# Mutating a minibinder against UPF0146 protein MMP0557

The target is UPF0146 protein MMP0557 from Methanococcales, and the binder is a 73-residue miniprotein.

Target sequence: MDTVFKYIDENYQNLKNNGLKIAELGIGFYFNNAKKLKDSGFDVIVIDINKNAVLDAKDNGLNAFYDDLFEPNFEIYKNVGLIYSFRPPRDLQPFILKIAKKLNCDLIIKALSGEEPIEELKLVNYQGKPIYVWKRD

Starting binder: MKLILDFPEDGKTVYIFKEDGSEDALVIITDENGKVLYEGKMEIEDSVAVVQRNIKNISKEARERLREFVENN

Structure prediction before any mutation:
Amino acid sequence: MDTVFKYIDENYQNLKNNGLKIAELGIGFYFNNAKKLKDSGFDVIVIDINKNAVLDAKDNGLNAFYDDLFEPNFEIYKNVGLIYSFRPPRDLQPFILKIAKKLNCDLIIKALSGEEPIEELKLVNYQGKPIYVWKRD
Amino acid sequence: MKLILDFPEDGKTVYIFKEDGSEDALVIITDENGKVLYEGKMEIEDSVAVVQRNIKNISKEARERLREFVENN
């Protein structure tokens, strides 16, 4: 399934024209979304606290950074205009939202099936699949 | 339903089962004594997240096998 990629590809082409990056927070070792976004012409960075995830992502051609989302280093996020996270644990989501608010950019979360995300996110039914979005002011 | 992938890691064992033609997988995670810690049927791409949440240190071979399973299905 490519729901997150397709939603971003459809709705965020303006990032390319504005020189803005997309950041995947908590990349882990599922690289499909980041790779498809990169192959589609987006400038993508990926972030995880797990050193093996960062090394694996680099080995797979991704621009990967080691960082703790509970204590973010905002220099990594320079020129980021969209963040997304794929199946993040619920306890991490408030911190991901805090990052989006600090950056003043939109946030997209694809939650694990059967998990309720944090209340601040709005459900978007994209082609029959739920994604959760926080829109910047 | 066939066993596709299993590996011991971090005091636990992961088992992933799939039926031919199915878009779902059954994930079972046990402790070292065989006690079931997690069991769930899920979309194949969710299986990576479930394993990551239950196993902090996954070997390079196991990470590659898991990623290949998900990316090829």
């Amino acid at each position: 399934m490519d729901t997150v990629f397709k939603y971003i590809d459809e709705n965020y082409q303006n990032l390319k024209n504005n020189g803005l990056k997309i950041a995947e927070l908590g990349i882990g070792f599922y690289f499909n979304n980041a790779k498809k976004l990169k192959d589609s012409g987006f400038d993508v960075i990926v972030i995880d606290i797990n050193k093996n995830a960062v090394l694996d992502a680099k080995d797979n051609g991704l621009n990967a950074f080691y960082d703790d989302l509970f204590e973010p280093n905002f220099e990594i996020y320079k020129n980021v205009g969209l963040i997304y996270s794929f199946r993040p644990p619920r306890d991490l989501q408030p911190f991901i939202l805090k990052i989006a608010k600090k950056l003043n950019c939109d946030l997209i979360i694809k939650a694990l099936s059967g998990e309720e995300p944090i209340e601040e996110l709005k459900l978007v039914n994209y082609q029959g699949k739920p994604i959760y979005v926080w829109k910047r002011d | 339903m066939k066993l596709i992938l299993d590996f011991p890691e971090d005091g636990k064992t992961v088992y992933i089962f799939k039926e031919d033609g199915s878009e779902d997988a059954l994930v079972i995670i046990t402790d070292e004594n065989g006690k079931v810690l997690y069991e769930g049927k899920m979309e194949i791409e969710d299986s990576v997240a479930v394993v990551q949440r239950n196993i902090k240190n996954i070997s390079k071979e196991a990470r590659e096998r898991l990623r290949e399973f998900v990316e090829n299905n």

The site on the target lies mostly in loops. It includes an aromatic stretch (F29, Y30, F31), a polar patch (N50, N52, D56, D59), and a region around F86, R87, L112, S113 and E115. The starting binder meets it mainly with two helices. All structures and binding effects here, however plausible, are computed predictions and have not been measured.

## Round 1: K60E

Predicted affinity falls with K60E. In the baseline, K60 on binder helix 2 forms a salt bridge with target D59. The mutant cannot be placed reliably on the target, but a likely cause is that glutamate turns this attraction into repulsion. K60 stays.

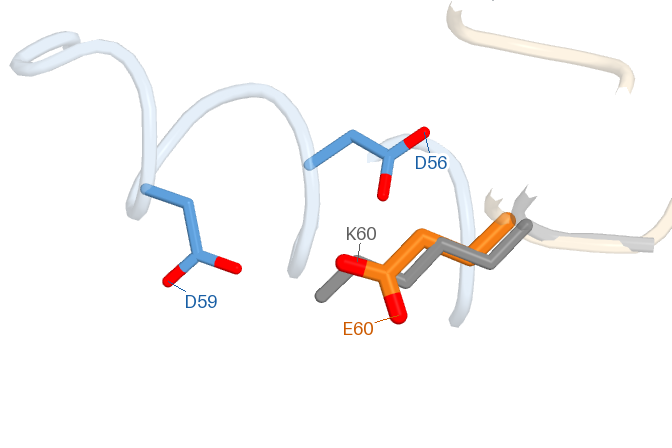
K60E near target D56 and D59, with the old side chain in gray, the new one in orange and target residues in blue. Throughout, dashed lines are the polar contacts of just the one model drawn; the discussion ignores those that don't recur across predictions.

## Round 2: A49I/R63L

With A49I/R63L, predicted affinity is much lower. A49 on binder helix 1 rests against target R87, while R63 on helix 2 touches target F29 and N52 and pairs with D56. Isoleucine adds branched bulk, and leucine cannot form a salt bridge. No dependable pose emerges, and either mutation could be responsible. Both are dropped.

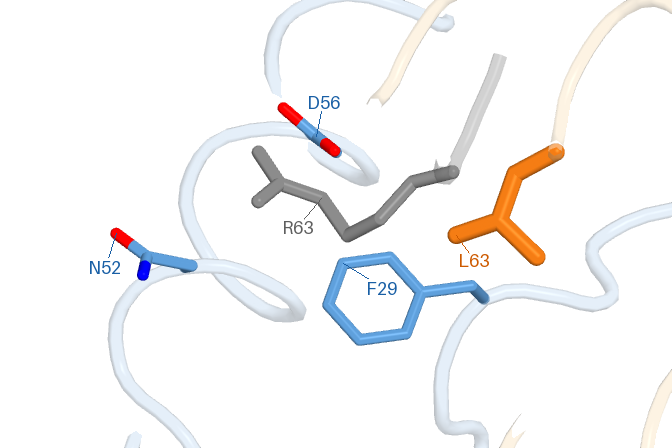
R63L with target F29, N52 and D56.

## Round 3: E71M

E71M leaves predicted affinity about the same. Neither glutamate nor methionine at this helix 2 position keeps a steady contact with the target, which may explain the indifference. Binder R67 gains packing against target F29, to no evident benefit, and the baseline stands.

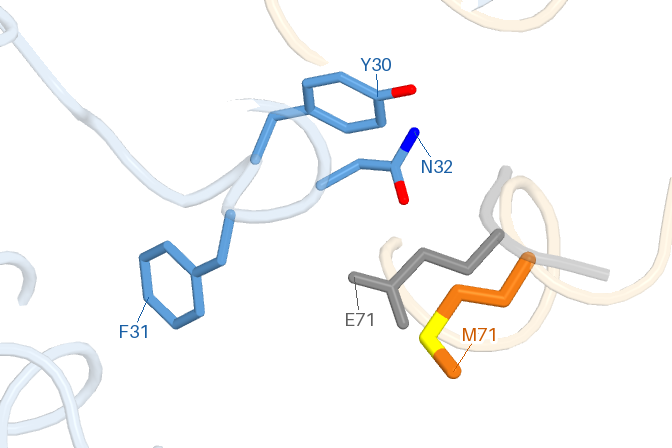
E71M beside target Y30, F31 and N32.

## Round 4: V48I

V48I raises predicted affinity. On binder helix 1, valine touches target F29 and Y30, whereas isoleucine here touches only Y30. The salt bridge to target R87 passes from binder E43 to E45, and binder Q52 loses its hydrogen bond to the F29 backbone. These contacts do not clearly explain the gain, though the larger side chain may fit the aromatic surface better. I48 enters the baseline.

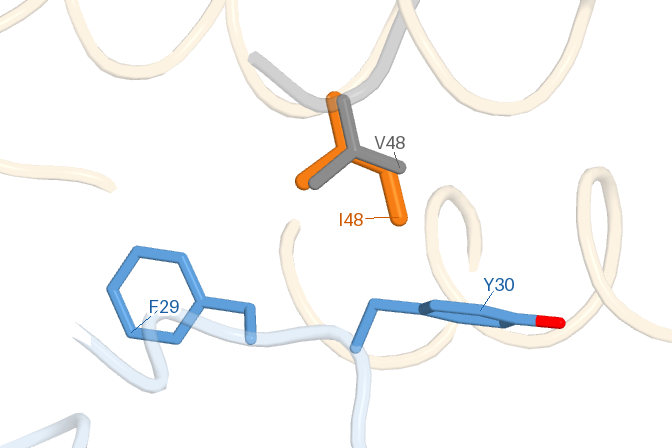
V48I with target F29 and Y30.

## Round 5: K35N/I48P

Predicted affinity falls sharply for K35N/I48P, and the binder's position becomes uncertain. Binder K35 sits in a loop with no lasting target contact, while I48 lies against target Y30. Proline lacks a backbone NH and tends to distort helices, making it the likelier cause, although the two mutations are not separated. Neither is kept.

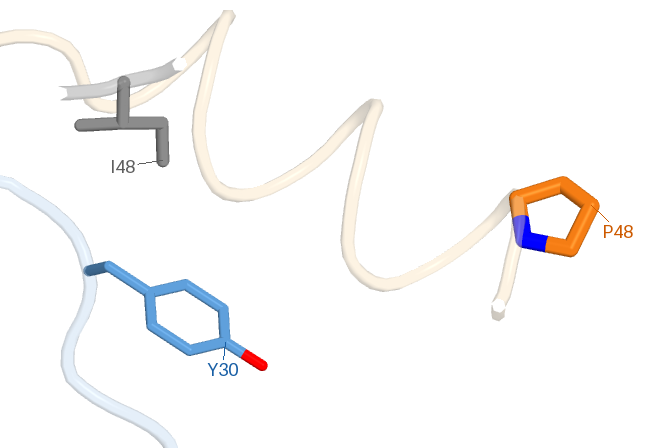
I48P near target Y30, with the variant laid onto the earlier design's pose.

## Round 6: E71D

Predicted affinity is essentially unchanged by E71D. Binder E71 only grazes target Y30, while the shorter aspartate hydrogen-bonds to Y30 and N32. Binder E45 also gains contacts with target N33 and R87, and R67 with F29. Polar groups give up bonds to water when they pair, which may be why the new hydrogen bonds bring no advantage. The baseline keeps E71.

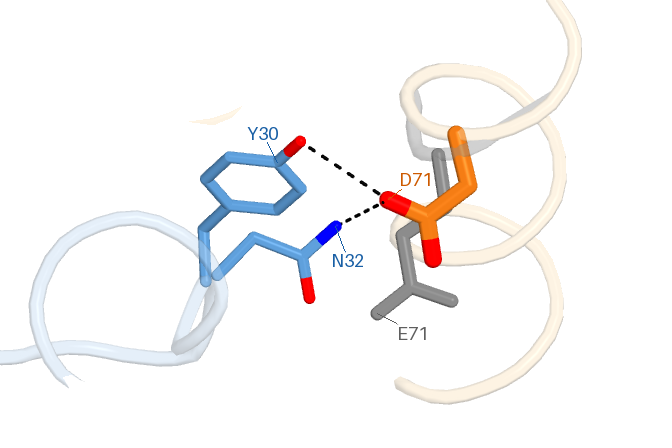
E71D with target Y30 and N32.

## Round 7: A49Y

Predicted affinity rises with A49Y. Alanine reaches only target R87, but tyrosine extends from helix 1 to both F86 and R87. A flat aromatic ring suits a phenylalanine neighbor and the long arginine side chain, so added packing probably contributes. Binder E43 also regains its salt bridge with R87 and hydrogen-bonds to target S113, and binder E45 settles against R87. Y49 is carried forward.

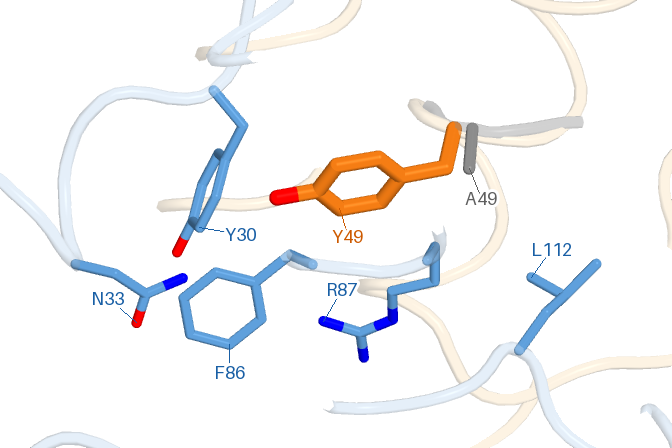
A49Y among target Y30, N33, F86, R87 and L112.

## Round 8: I48V/I58F

I48V/I58F lowers predicted affinity. Binder I48 now touches both target F29 and Y30, and valine retains only Y30. At binder loop position 58, isoleucine and phenylalanine both contact F29. Binder E43 loses its bond to target S113, and E45 comes close to the like-charged target D2. The result agrees with the preference for isoleucine in round 4, but I58F may share the blame. The baseline is unchanged.

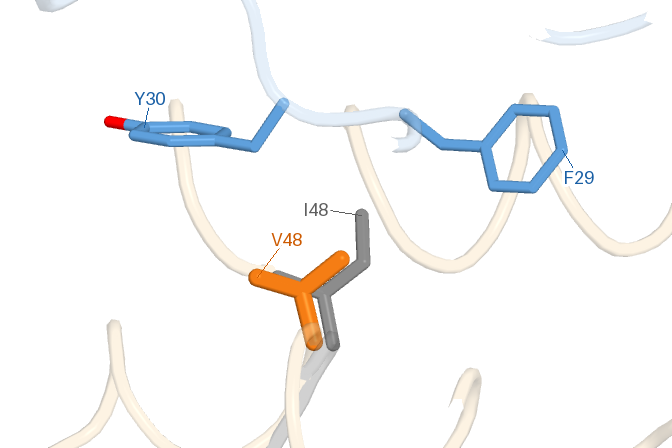
I48V beside target F29 and Y30.

## Round 9: E9G/K56M/E71D

For E9G/K56M/E71D, predicted affinity is higher. Position 9, on the binder's first strand, has no steady target contact before or after. In a binder loop, K56 only brushes target N50, whereas M56 lies against it and makes a backbone hydrogen bond to it. Binder D71 replaces packing against target N32 with hydrogen bonds to Y30 and N32. Since E71D alone was neutral on an earlier baseline, K56M is a plausible contributor, but it is not isolated. All three join the baseline.

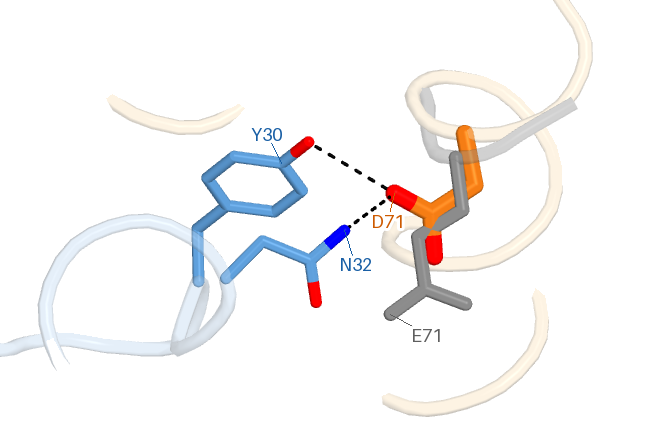
E71D next to target Y30 and N32.

## Round 10: R63K

Predicted affinity is lower with R63K. Binder R63 lies along target F29, N52 and D56 and forms a salt bridge with D56. Lysine preserves the bridge and the F29 contact but loses the remaining packing, and binder R67 loses touch with target F31. Keeping the charge is evidently not enough, perhaps because lysine seats this part of helix 2 less well. R63 remains.

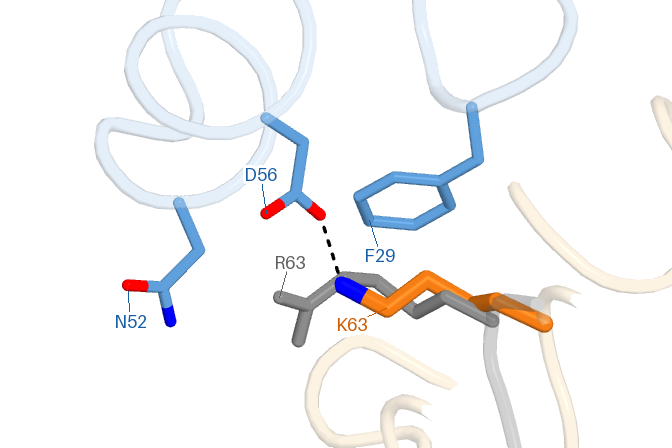
R63K with target F29, N52 and D56.

## Round 11: Y49N/R63K

Y49N/R63K brings a large fall in predicted affinity. Binder N49 touches and hydrogen-bonds to target R87 but no longer reaches F86, and K63 repeats its reduced contacts. Binder M56 loses its backbone bond to target N50, and R67 loses both target F31 and its bridge to D56. The fall exceeds that of R63K alone, suggesting that a small polar side chain cannot replace the tyrosine ring. Both mutations are set aside.

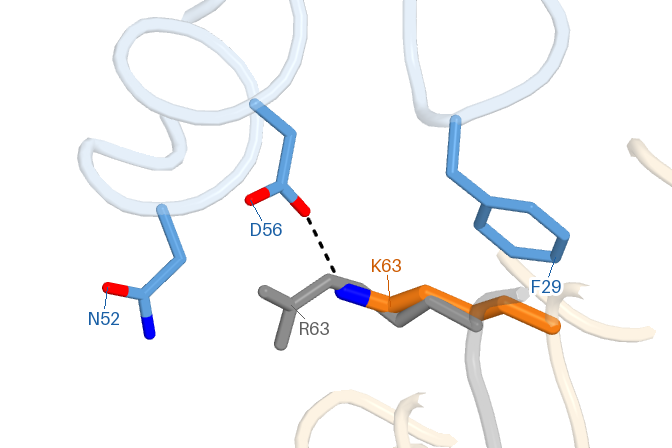
R63K, in the Y49N/R63K variant, near target F29, N52 and D56.

## Round 12: R63K/D71E

Predicted affinity falls with R63K/D71E. Binder K63 again keeps only target F29 and the D56 bridge, while E71 rests against target Y30 without aspartate's hydrogen bonds. Binder R67 loses its F31 contact and D56 bridge. Lysine alone already gives a fall, so D71E need not be the cause. The baseline holds.

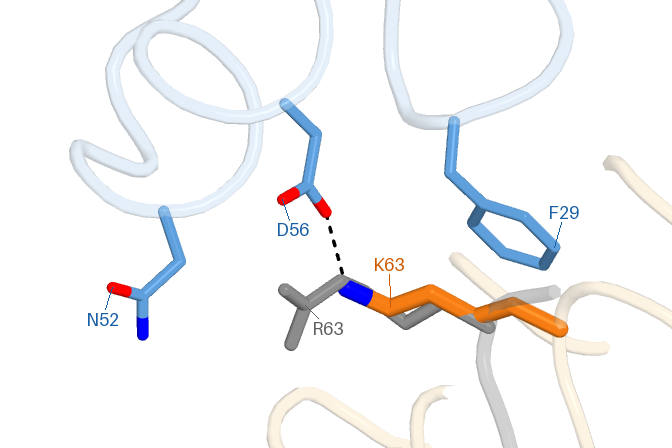
R63K, in the R63K/D71E variant, beside target F29, N52 and D56.

## Round 13: I48T

I48T gives lower predicted affinity. Threonine keeps the contact with target Y30 but loses F29. Helix 1 also loosens elsewhere: binder E45 loses packing with target R87, D46 its bond to the S113 backbone, and Q52 its contact with G28. Threonine is branched like isoleucine but smaller and polar, so this aromatic patch appears to prefer hydrophobic bulk. I48 is retained.

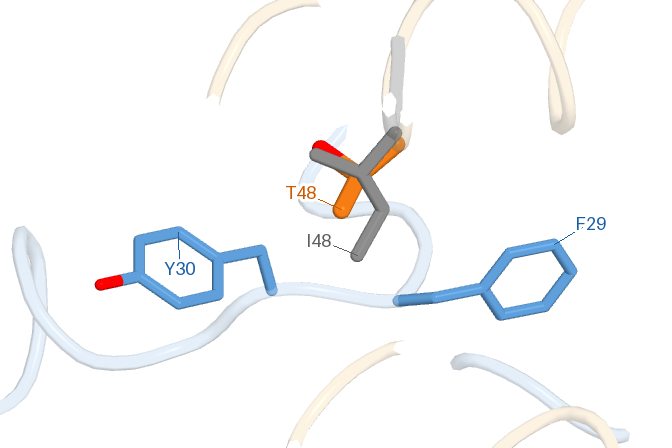
I48T with target F29 and Y30.

## Round 14: E43F/Y49M/R67K

Predicted affinity drops steeply with E43F/Y49M/R67K. In the baseline, E43 on a binder strand only skims target R87, and Y49 covers F86 and R87. Binder R67 hydrogen-bonds to the target F29 backbone, touches F29 and F31, and pairs with D56. Methionine lacks the tyrosine ring, and lysine lacks arginine's broad hydrogen-bonding head. Without a trustworthy pose or single mutants, the loss cannot be assigned. None is adopted.

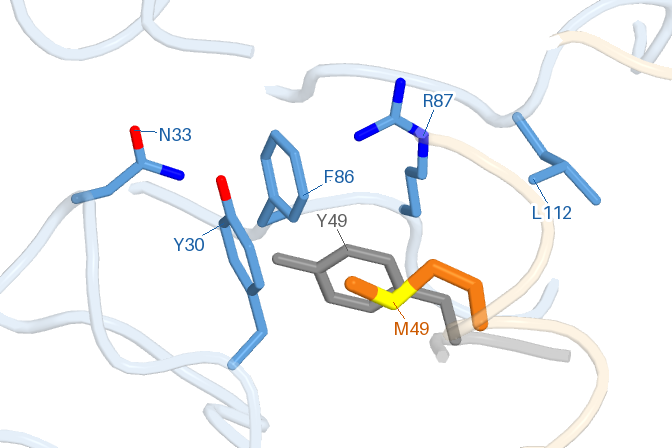
Y49M among target Y30, N33, F86, R87 and L112.

## Round 15: R63G/D71E

With R63G/D71E, predicted affinity rises. Binder G63 gives up the contacts with target N52 and D56 and barely reaches F29, while E71 only grazes target Y30. Binder Q52 also loses its packing against F29. However, the backbone of binder I58 gains hydrogen bonds to target N50 and N52, and binder K60 comes against D56.

This variant differs from round 12 only at position 63, so glycine is favored over lysine there. Removing the side chain may let the neighboring loop approach the target. That would fit the other variants, since lysine and leucine still occupy the space without reproducing arginine's contacts. Both mutations enter the baseline.

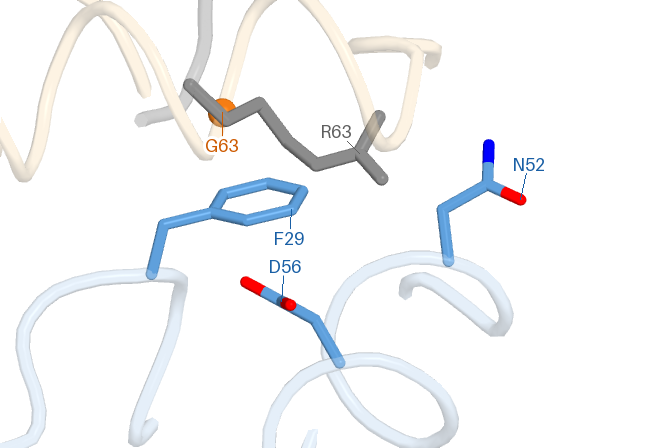
R63G with target F29, N52 and D56.

## Round 16: E45D/S59A

Predicted affinity is far lower for E45D/S59A. Binder E45, on helix 1, touches target Y30 and R87 and forms a salt bridge with R87. Binder loop residue S59 has only marginal contact with target F29 and N52. Aspartate may be too short to serve both Y30 and R87, and alanine removes a hydroxyl that could support the loop. No reliable pose is available to distinguish these explanations, and neither mutation is kept.

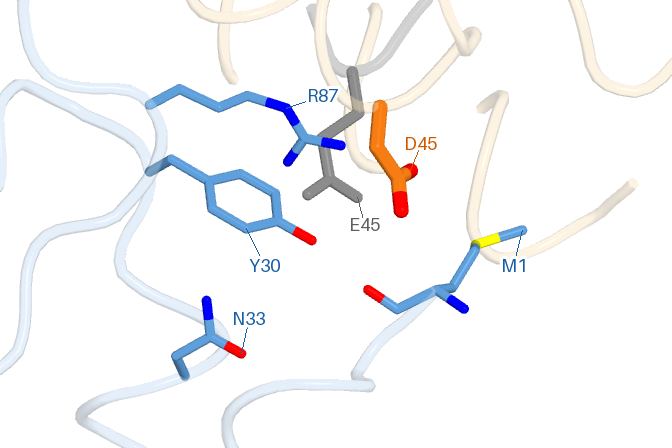
E45D near target M1, Y30, N33 and R87.

## The final design

The best design is the round 15 baseline, E9G/V48I/A49Y/K56M/R63G relative to the start, with position 71 back at glutamate. Its predicted affinity is much higher than the starting binder's, and its interface is modelled with confidence.

Final binder: MKLILDFPGDGKTVYIFKEDGSEDALVIITDENGKVLYEGKMEIEDSIYVVQRNIMNISKEAGERLREFVENN

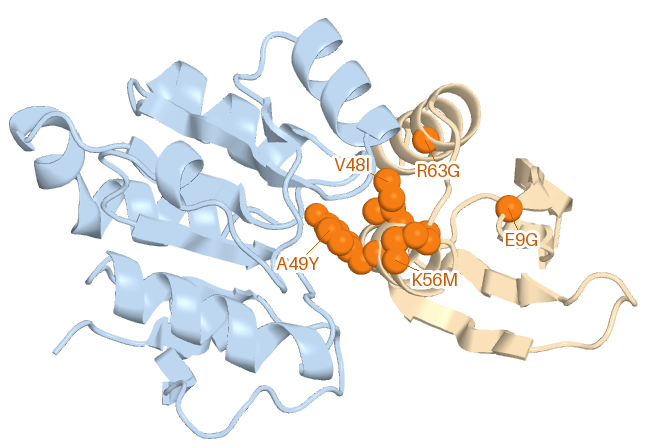
The final complex, with the target in pale blue, the binder in pale orange and side chains that differ from the start as orange spheres.

## What this target wants

On helix 1, the predictions favor isoleucine at binder position 48, against target F29 and Y30, and tyrosine at 49, against F86 and R87. Around them, binder E45 and D46 pair with target R87, R53 pairs with E115, V50 covers L112, and Q52 bonds to the F29 backbone. Of these supporting residues, only E45 was mutated, and never alone.

At the polar patch, the predictions favor a close approach by the binder loop, with backbone bonds from M56 and I58 to the target asparagines and glycine nearby at 63. On helix 2, positive K60 faces target D56 and D59, while R67 links D56 to the aromatic stretch and V70 rests on Y30. Position 71 appears tolerant.

The predictions disfavor a negative charge at binder position 60, lysine at 63, smaller or polar residues at 48, and asparagine at 49. Proline at 48 and aspartate at 45 also deserve caution, though each was tried only alongside another mutation.